# Fitting a nanobody to a HicA family toxin

This site on an addiction module toxin of the HicA family poses a problem of mixed chemistry. Lysines, arginines and histidines lie among aliphatic side chains and strand backbone, and a binder has to compensate for any water it displaces from the polar groups.

Target sequence: MTKLPVVSGKDVIKALNRAGFYIHHQKGSHVTLRKKEDVKVRVVVPLHRVIKRGTLRSIIKDAGLSVEEFIELLRG

Starting nanobody (VHH): QVQLQESGGGLVQPGGSLRLSCAASGFTIRDSLMSWVRQAPGEGREWVSTILQESDDEYYADSVEGRFTIARDNVKNTLYLLMDSLKSDDTAVYYCARSYEDENGRPRRYWGQGTQVTVSS

Structure prediction before any mutation:
Amino acid sequence: MTKLPVVSGKDVIKALNRAGFYIHHQKGSHVTLRKKEDVKVRVVVPLHRVIKRGTLRSIIKDAGLSVEEFIELLRG
Amino acid sequence: QVQLQESGGGLVQPGGSLRLSCAASGFTIRDSLMSWVRQAPGEGREWVSTILQESDDEYYADSVEGRFTIARDNVKNTLYLLMDSLKSDDTAVYYCARSYEDENGRPRRYWGQGTQVTVSS
């Protein structure tokens, strides 16, 4: 039901930070975040001004979030 | 040899300001993702802020956004954390951390020794 928002890499990183992720390292135009409570959980975010739909869906899934949860984190 | 040396911590009253410094040697600070991480007594380490390699893109934890500023001085090869509107919850040891890829593309992370910030009335 809930549609994927149009967001930048920076928006995604901020939302993930609110979900307990922190920036771990960078390779080129990609940033890897890890979850504080479980450092084996990692998410790679491209630093694009607009994140492609399929990429965003994968990021949200890898973060263990629903689309609704992700949208709430964006609002923060 | 890679070294990170934090300084600038101290005792300050709520609402006060401090500037932390992290002098880097053995690498060019612009070439690494640099972060500030803090650890309060009895707690795990908490990410505070990151500045990306090569750019001025800055990221902050919600708890410090609007109050703290991360900055990089490439001439002095030094990372800063400018802390304003300090609260008791900001009391912690603050660590400077370097993140980079080695020759084989593997992520590496190095930590400084930390500097104590104490905010008390």

All structures and binding outcomes here are predictions from a computed model of the interface, not measurements. Numbering runs sequentially along each chain and follows no antibody scheme. Every replacement is in the binder, and each step is compared with the parent, the best design so far.

## Step 1: S99Q

Binder Ser99, in CDR3, hydrogen bonds to the backbone of target His24 and rests against His25. What does a longer glutamine do?

Prediction: Binding is expected to stay about the same, so the parent is kept. Gln99 bonds to the backbone of target Ile23 and His24, but the binder's Pro107 leaves His25 and Glu101 changes partners. The gains and losses may cancel.

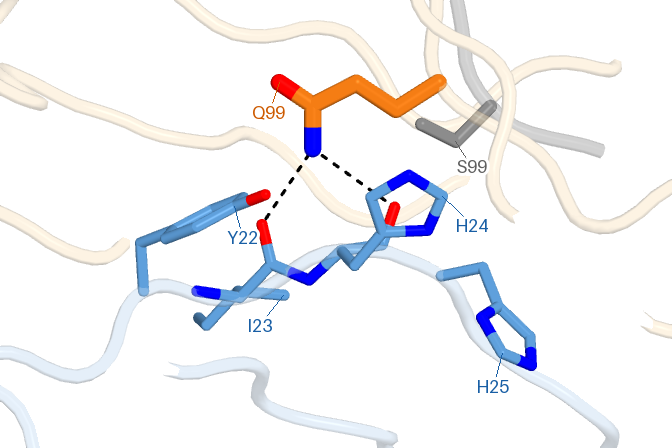
S99Q near target Ile23, His24 and His25, with the old side chain in gray, the new one in orange and target residues in blue. Dashes in these pictures mark polar contacts in a single prediction; the text goes by what most predictions agree on, which may be fewer bonds.

## Step 2: T50V

In CDR2, Thr50 lies against target Ile23. How does valine, with a methyl in place of the hydroxyl, compare?

Prediction: The variant is expected to be a stronger binder and becomes the parent. Val50 still meets Ile23, and a wholly nonpolar side chain probably suits that partner better. Binder Leu52 gains target Val31 and Tyr59 gains Lys14, although Ser99 loses its hydrogen bond.

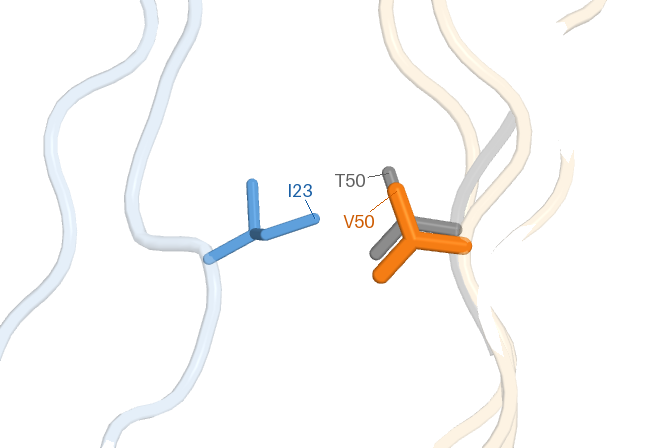
T50V beside target Ile23.

## Step 3: L33D

Leu33 of CDR1 sits against target His25 and Gln26. What happens with aspartate there?

Prediction: This replacement is computed to be strongly unfavorable, and Leu33 stays. No reliable binding pose emerges, so new contacts cannot be assigned. A short, charged side chain plausibly gives up packing and is costly to strip of water.

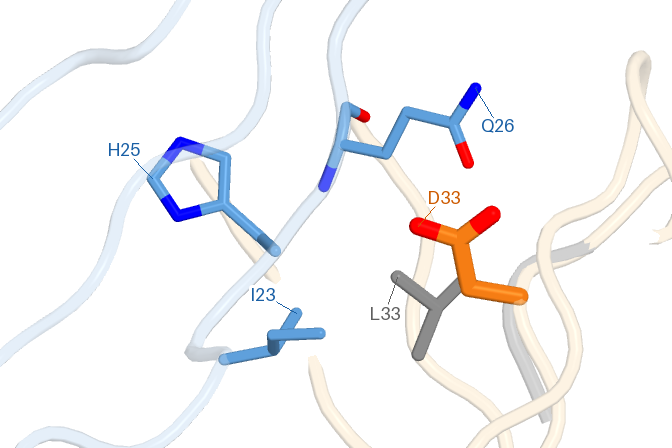
L33D superimposed on the parent's pose, with target Ile23, His25 and Gln26.

## Step 4: L52D+Q53A

In CDR2, Leu52 touches target Gln26, Val31 and Leu47, while Gln53 lies against Gln26 and makes a backbone hydrogen bond to it. How do aspartate and alanine fare?

Prediction: A much weaker binder is expected, with no dependable pose, and the parent stands. Placing a charge beside Val31 and Leu47 is a plausible cause, but this step does not separate the two replacements.

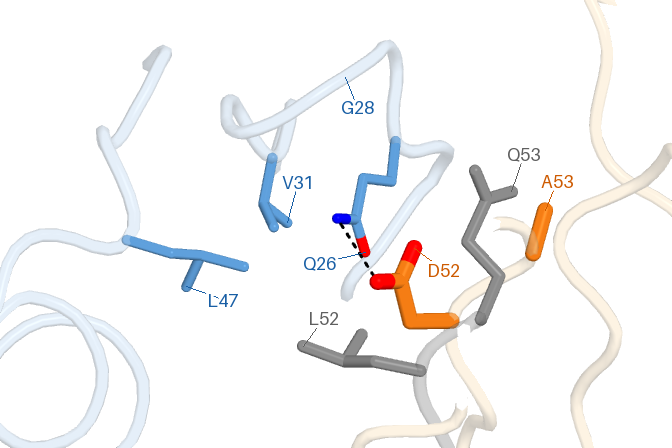
L52D+Q53A with target Gln26, Val31 and Leu47.

## Step 5: L52F+D57K

Binder Leu52 contacts target Gln26, Val31 and Leu47, and Asp57, also in CDR2, only grazes target Lys10. What follows from an aromatic ring and a charge reversal?

Prediction: The pair is computed to be unfavorable and is dropped. Phe52 keeps leucine's partners and adds target Ile23, Lys57 brushes Leu47, and new backbone hydrogen bonds reach target Lys10 and Lys14. These contacts do not explain the decline, though positive charge near target lysines could contribute.

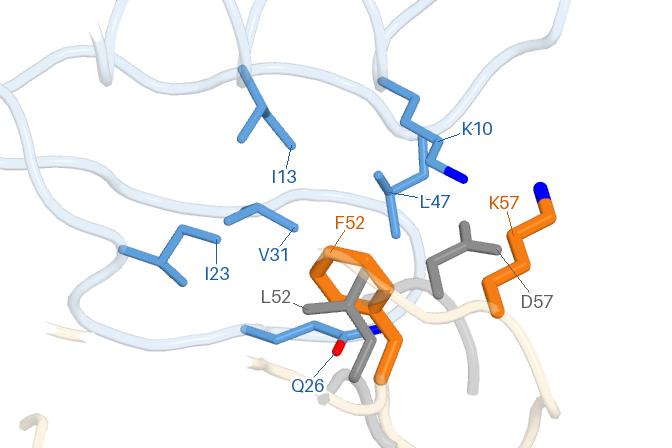
L52F+D57K among target Lys10, Ile23, Gln26, Val31 and Leu47.

## Step 6: L52I+S99H

The parent's Leu52 fits against target Gln26, Val31 and Leu47, whereas its Ser99 hardly reaches His24. What do isoleucine and histidine change?

Prediction: The variant is expected to be a weaker binder and is set aside. His99 bonds to the backbone of target His24, but Ile52 only skims its neighbors. Branching nearer the backbone may fit this patch poorly, although histidine could share the blame.

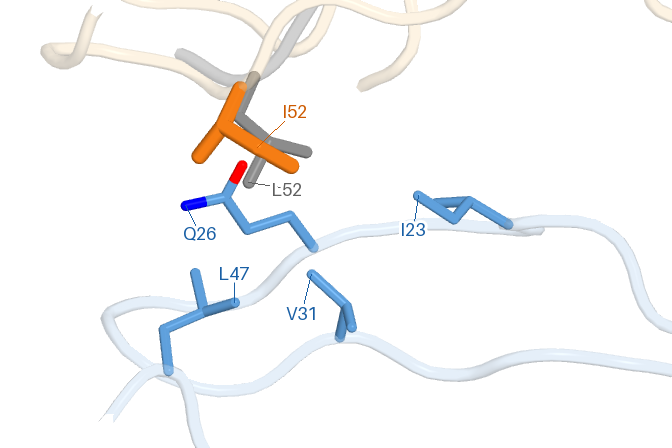
L52I facing target Ile23, Gln26, Val31 and Leu47.

## Step 7: Q53H

Binder Gln53 meets target Gln26 through packing and a backbone hydrogen bond. How does histidine behave in its place?

Prediction: The replacement is computed to be unfavorable and is not kept. His53 preserves both interactions, but the pose shifts and CDR3 rearranges its contacts, with Pro107 leaving target His25. The contacts at position 53 offer no explanation.

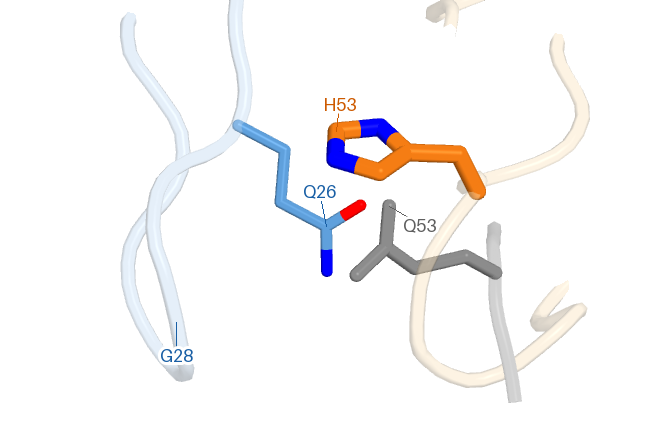
Q53H next to target Gln26 and Gly28.

## Step 8: S99M

Ser99 has only marginal contact with target His24 in this parent. What is the effect of a long, flexible methionine?

Prediction: The change is computed to be roughly neutral, and serine remains. Met99 reaches target His25, but the added packing apparently brings little net benefit.

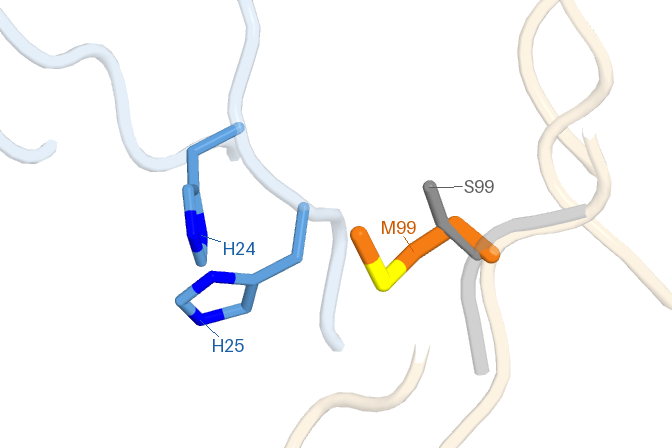
S99M alongside target His24 and His25.

## Step 9: L33K+P107N

Binder Leu33 touches target His25 and Gln26, and Pro107 in CDR3 touches His24 and His25. What if they become lysine and asparagine?

Prediction: This variant is expected to be a far weaker binder and is discarded. It cannot be placed reliably on the target. Lysine may be repelled by the basic surface, and losing proline may loosen CDR3, but neither effect is isolated.

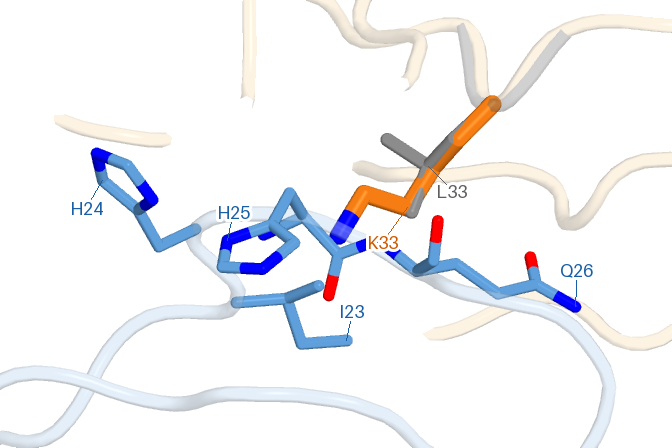
L33K overlaid on the parent's pose, near target His24, His25 and Gln26.

## Step 10: L52M+E101D

Leu52 adjoins target Gln26, Val31 and Leu47, while Glu101 of CDR3 leans on target Lys27. How do methionine and a shorter acid compare?

Prediction: Little change in binding is expected, so neither is carried forward. In a shifted pose, Met52 loses Leu47, while Asp101 hydrogen bonds to target His24 and His25 and forms a salt bridge with Arg34. The new polar contacts may only offset desolvation and lost packing.

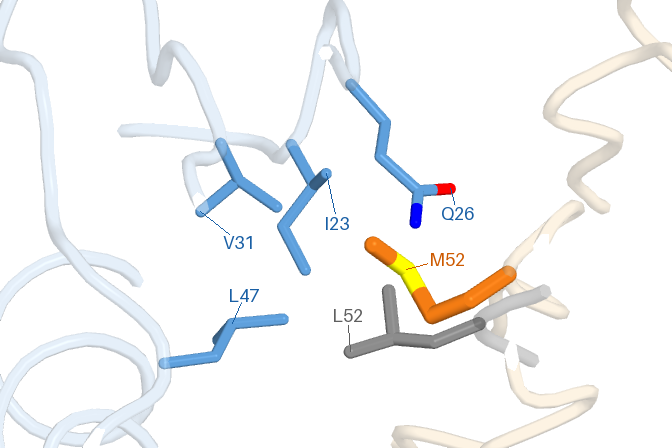
L52M with target Ile23, Gln26, Val31 and Leu47.

## Step 11: Y59A

Tyr59 in CDR2 spans Lys10, Ile13 and Lys14 on a target helix and Ile23 on a strand. What comes of trimming it to alanine?

Prediction: The replacement is computed to be highly unfavorable, and the parent is retained. No trustworthy pose is found. The ring probably bridges helix and strand in a way that a methyl group cannot.

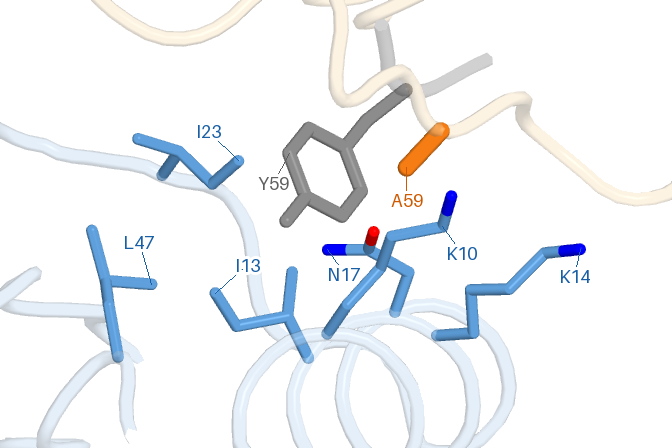
Y59A amid target Lys10, Ile13, Lys14 and Ile23.

## Step 12: Y59F

Binder Tyr59 again starts against target Lys10, Ile13, Lys14 and Ile23. What if only its hydroxyl is removed?

Prediction: A stronger binder is expected, and it becomes the parent. Phe59 keeps the same partners. The isoleucines and the hydrocarbon stems of the lysines likely form a nonpolar surface where the hydroxyl costs more to desolvate than it returns.

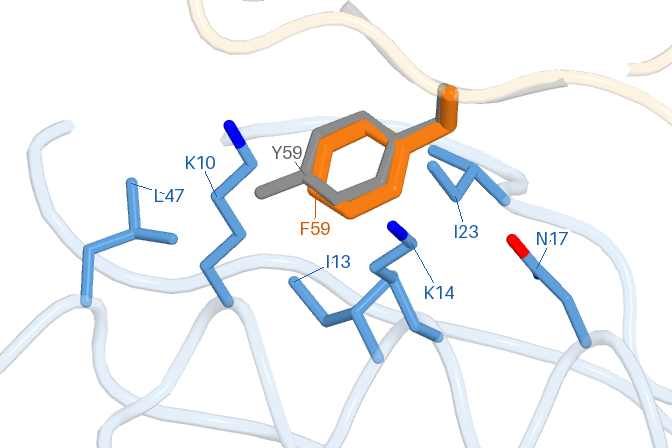
Y59F against target Lys10, Ile13, Lys14 and Ile23.

## Step 13: F59Q

Phe59 now covers target Lys10, Ile13, Lys14 and Ile23. How does a flexible, polar glutamine perform?

Prediction: This change is computed to be strongly unfavorable, so Phe59 stays. Gln59 retains only Ile13, and a new salt bridge from binder Asp62 to target Lys14 does not compensate. Together with alanine, this suggests that the position needs a broad nonpolar face.

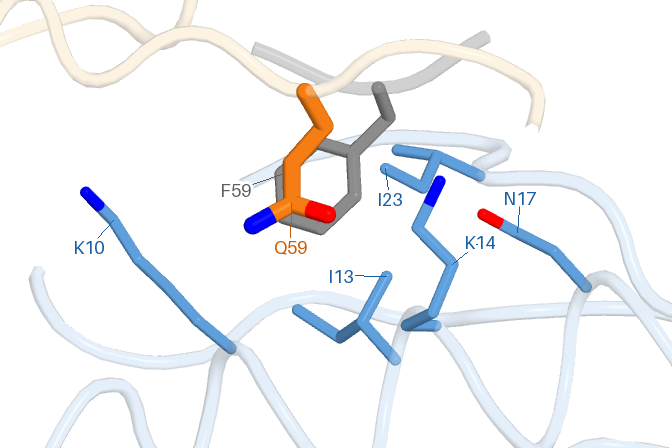
F59Q with target Lys10, Ile13, Lys14 and Ile23.

## Step 14: Q53A+P107E

Binder Gln53 touches target Gln26 and makes a backbone hydrogen bond to it, while Pro107 rests on target His24 and His25. What do alanine and glutamate bring?

Prediction: The pair is computed to be favorable, and both replacements enter the parent. Ala53 keeps the backbone bond. Glu107 stays against His25 and forms salt bridges with target Arg34 and Arg42, and binder Ser99 regains its bond to the His24 backbone. Charge pairing is a likely contributor, but neither replacement is tested alone.

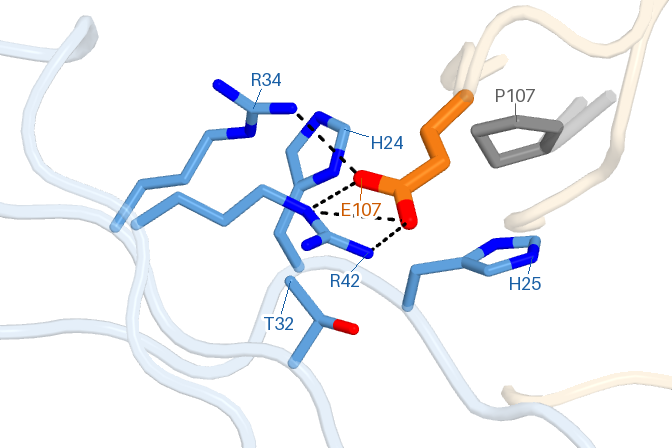
P107E near target His24, His25, Arg34 and Arg42.

## Step 15: V50T+S99M

Val50 contacts target Ile23, and Ser99 now bonds to the backbone of target His24. What results from threonine and methionine at these positions?

Prediction: The variant is expected to be a much weaker binder and is not adopted. Thr50 still touches Ile23, while Met99 lies against His24 without the hydrogen bond. Added polarity beside Ile23 and the missing bond could both matter.

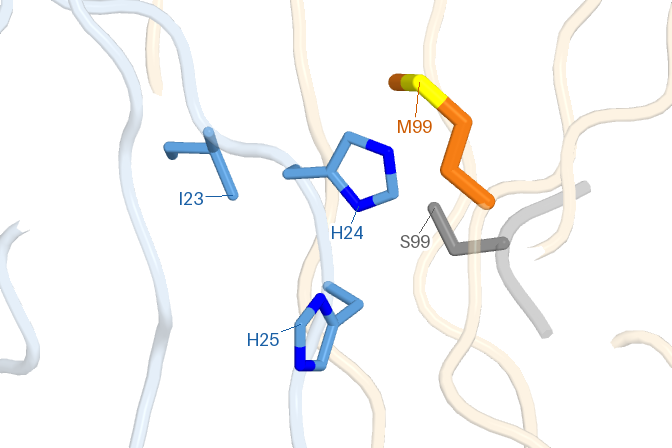
S99M beside target Ile23, His24 and His25.

## Step 16: S99M

The parent's Ser99 bonds to the backbone of target His24. What does methionine do when Val50 is left in place?

Prediction: A weaker binder is expected, so serine is kept. Met99 scarcely reaches His24, and binder Glu107 loses its salt bridge to target Arg42. Unlike in step 8, these interactions are there to be lost, which may explain the different outcome. The larger decline in step 15 points to an added cost from V50T.

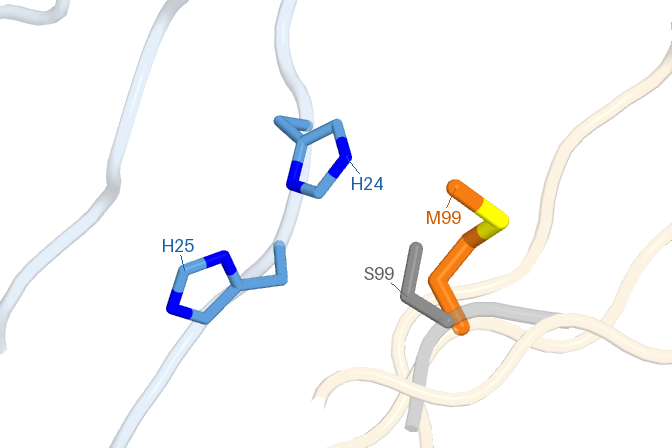
S99M near target His24 and His25.

## Step 17: E58T

Glu58 in CDR2 has no consistent contact with the target. What difference does threonine make?

Prediction: The replacement is computed to be about neutral, leaving the parent unchanged. Thr58 grazes target Lys10, while binder Asp57 loses its salt bridge to that lysine. This ion pair may therefore contribute little.

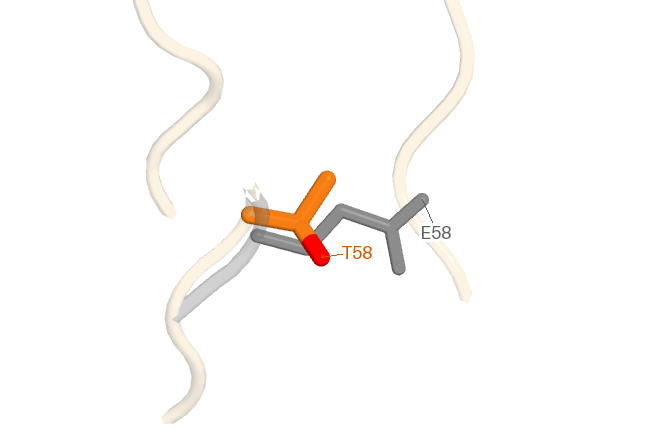
E58T, with no target residue close enough to be drawn.

## Step 18: R109S

Arg109 of CDR3 lies along target Tyr22 and His24. What happens when a small, uncharged serine takes over?

Prediction: The variant is expected to be a far weaker binder, and Arg109 is retained. Ser109 loses Tyr22 and only just reaches His24. Arginine's long chain and flat guanidinium group probably provide packing against these rings that outweighs any repulsion from the basic target.

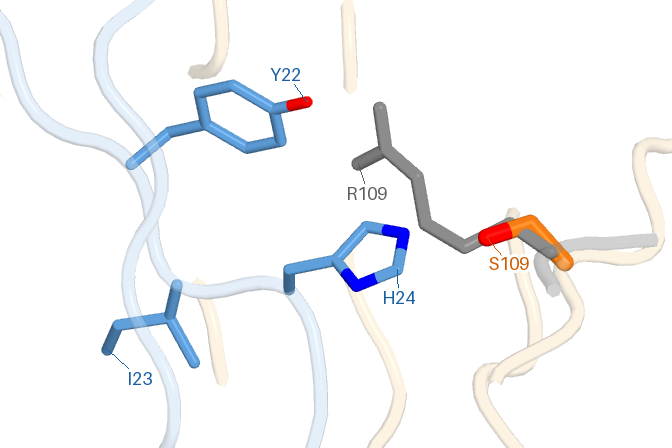
R109S opposite target Tyr22, Ile23 and His24.

## The resulting design

The best design comes from step 14 and carries T50V+Q53A+Y59F+P107E. It is expected to be a much stronger binder than the starting nanobody, and its interface is modeled with confidence.

Final sequence: QVQLQESGGGLVQPGGSLRLSCAASGFTIRDSLMSWVRQAPGEGREWVSVILAESDDEFYADSVEGRFTIARDNVKNTLYLLMDSLKSDDTAVYYCARSYEDENGRERRYWGQGTQVTVSS

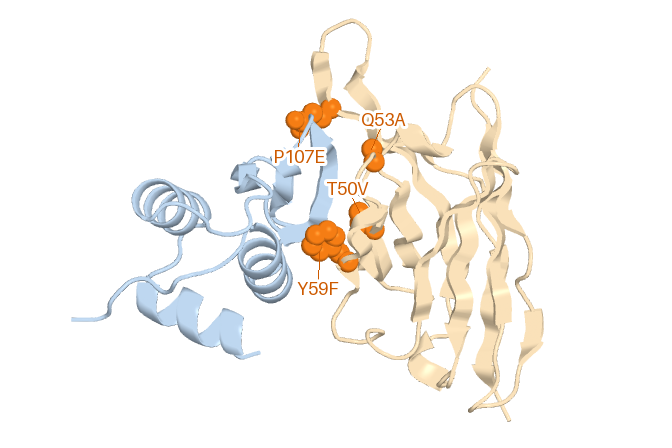
The whole final complex, with the target in pale blue, the binder in pale orange and the side chains that differ from the start as orange spheres.

## What this target wants from a binder

The predictions favor a nonpolar center supplied by CDR2. Phe59 covers target Ile13, Ile23 and Lys10, Val50 meets Ile23, and Leu52 meets Gln26 and Val31. On the flank, they favor keeping binder Leu33 against target His25 and Gln26, and binder Arg109 against target Tyr22 and His24.

Along the target strand, small residues suffice for hydrogen bonds involving backbone: binder Ser99 to His24 and Ala53 to Gln26. Around this center, the favored design sets acids opposite the target's bases. Glu107 pairs with Arg34 and Arg42, and Glu101 with Lys27, while framework Asp62 and Glu65 pair with Lys14. The separate value of these bridges is not established.

The predictions argue against losing the ring at position 59, returning a hydroxyl to position 50, shrinking Arg109 to serine, or exchanging a hydrogen-bonded Ser99 for methionine. Every variant with a charge at position 33 or 52 is computed to be strongly unfavorable, although only L33D is tested alone. Overall, the predictions favor matching each side chain to the polarity and shape of its patch over simply adding contacts.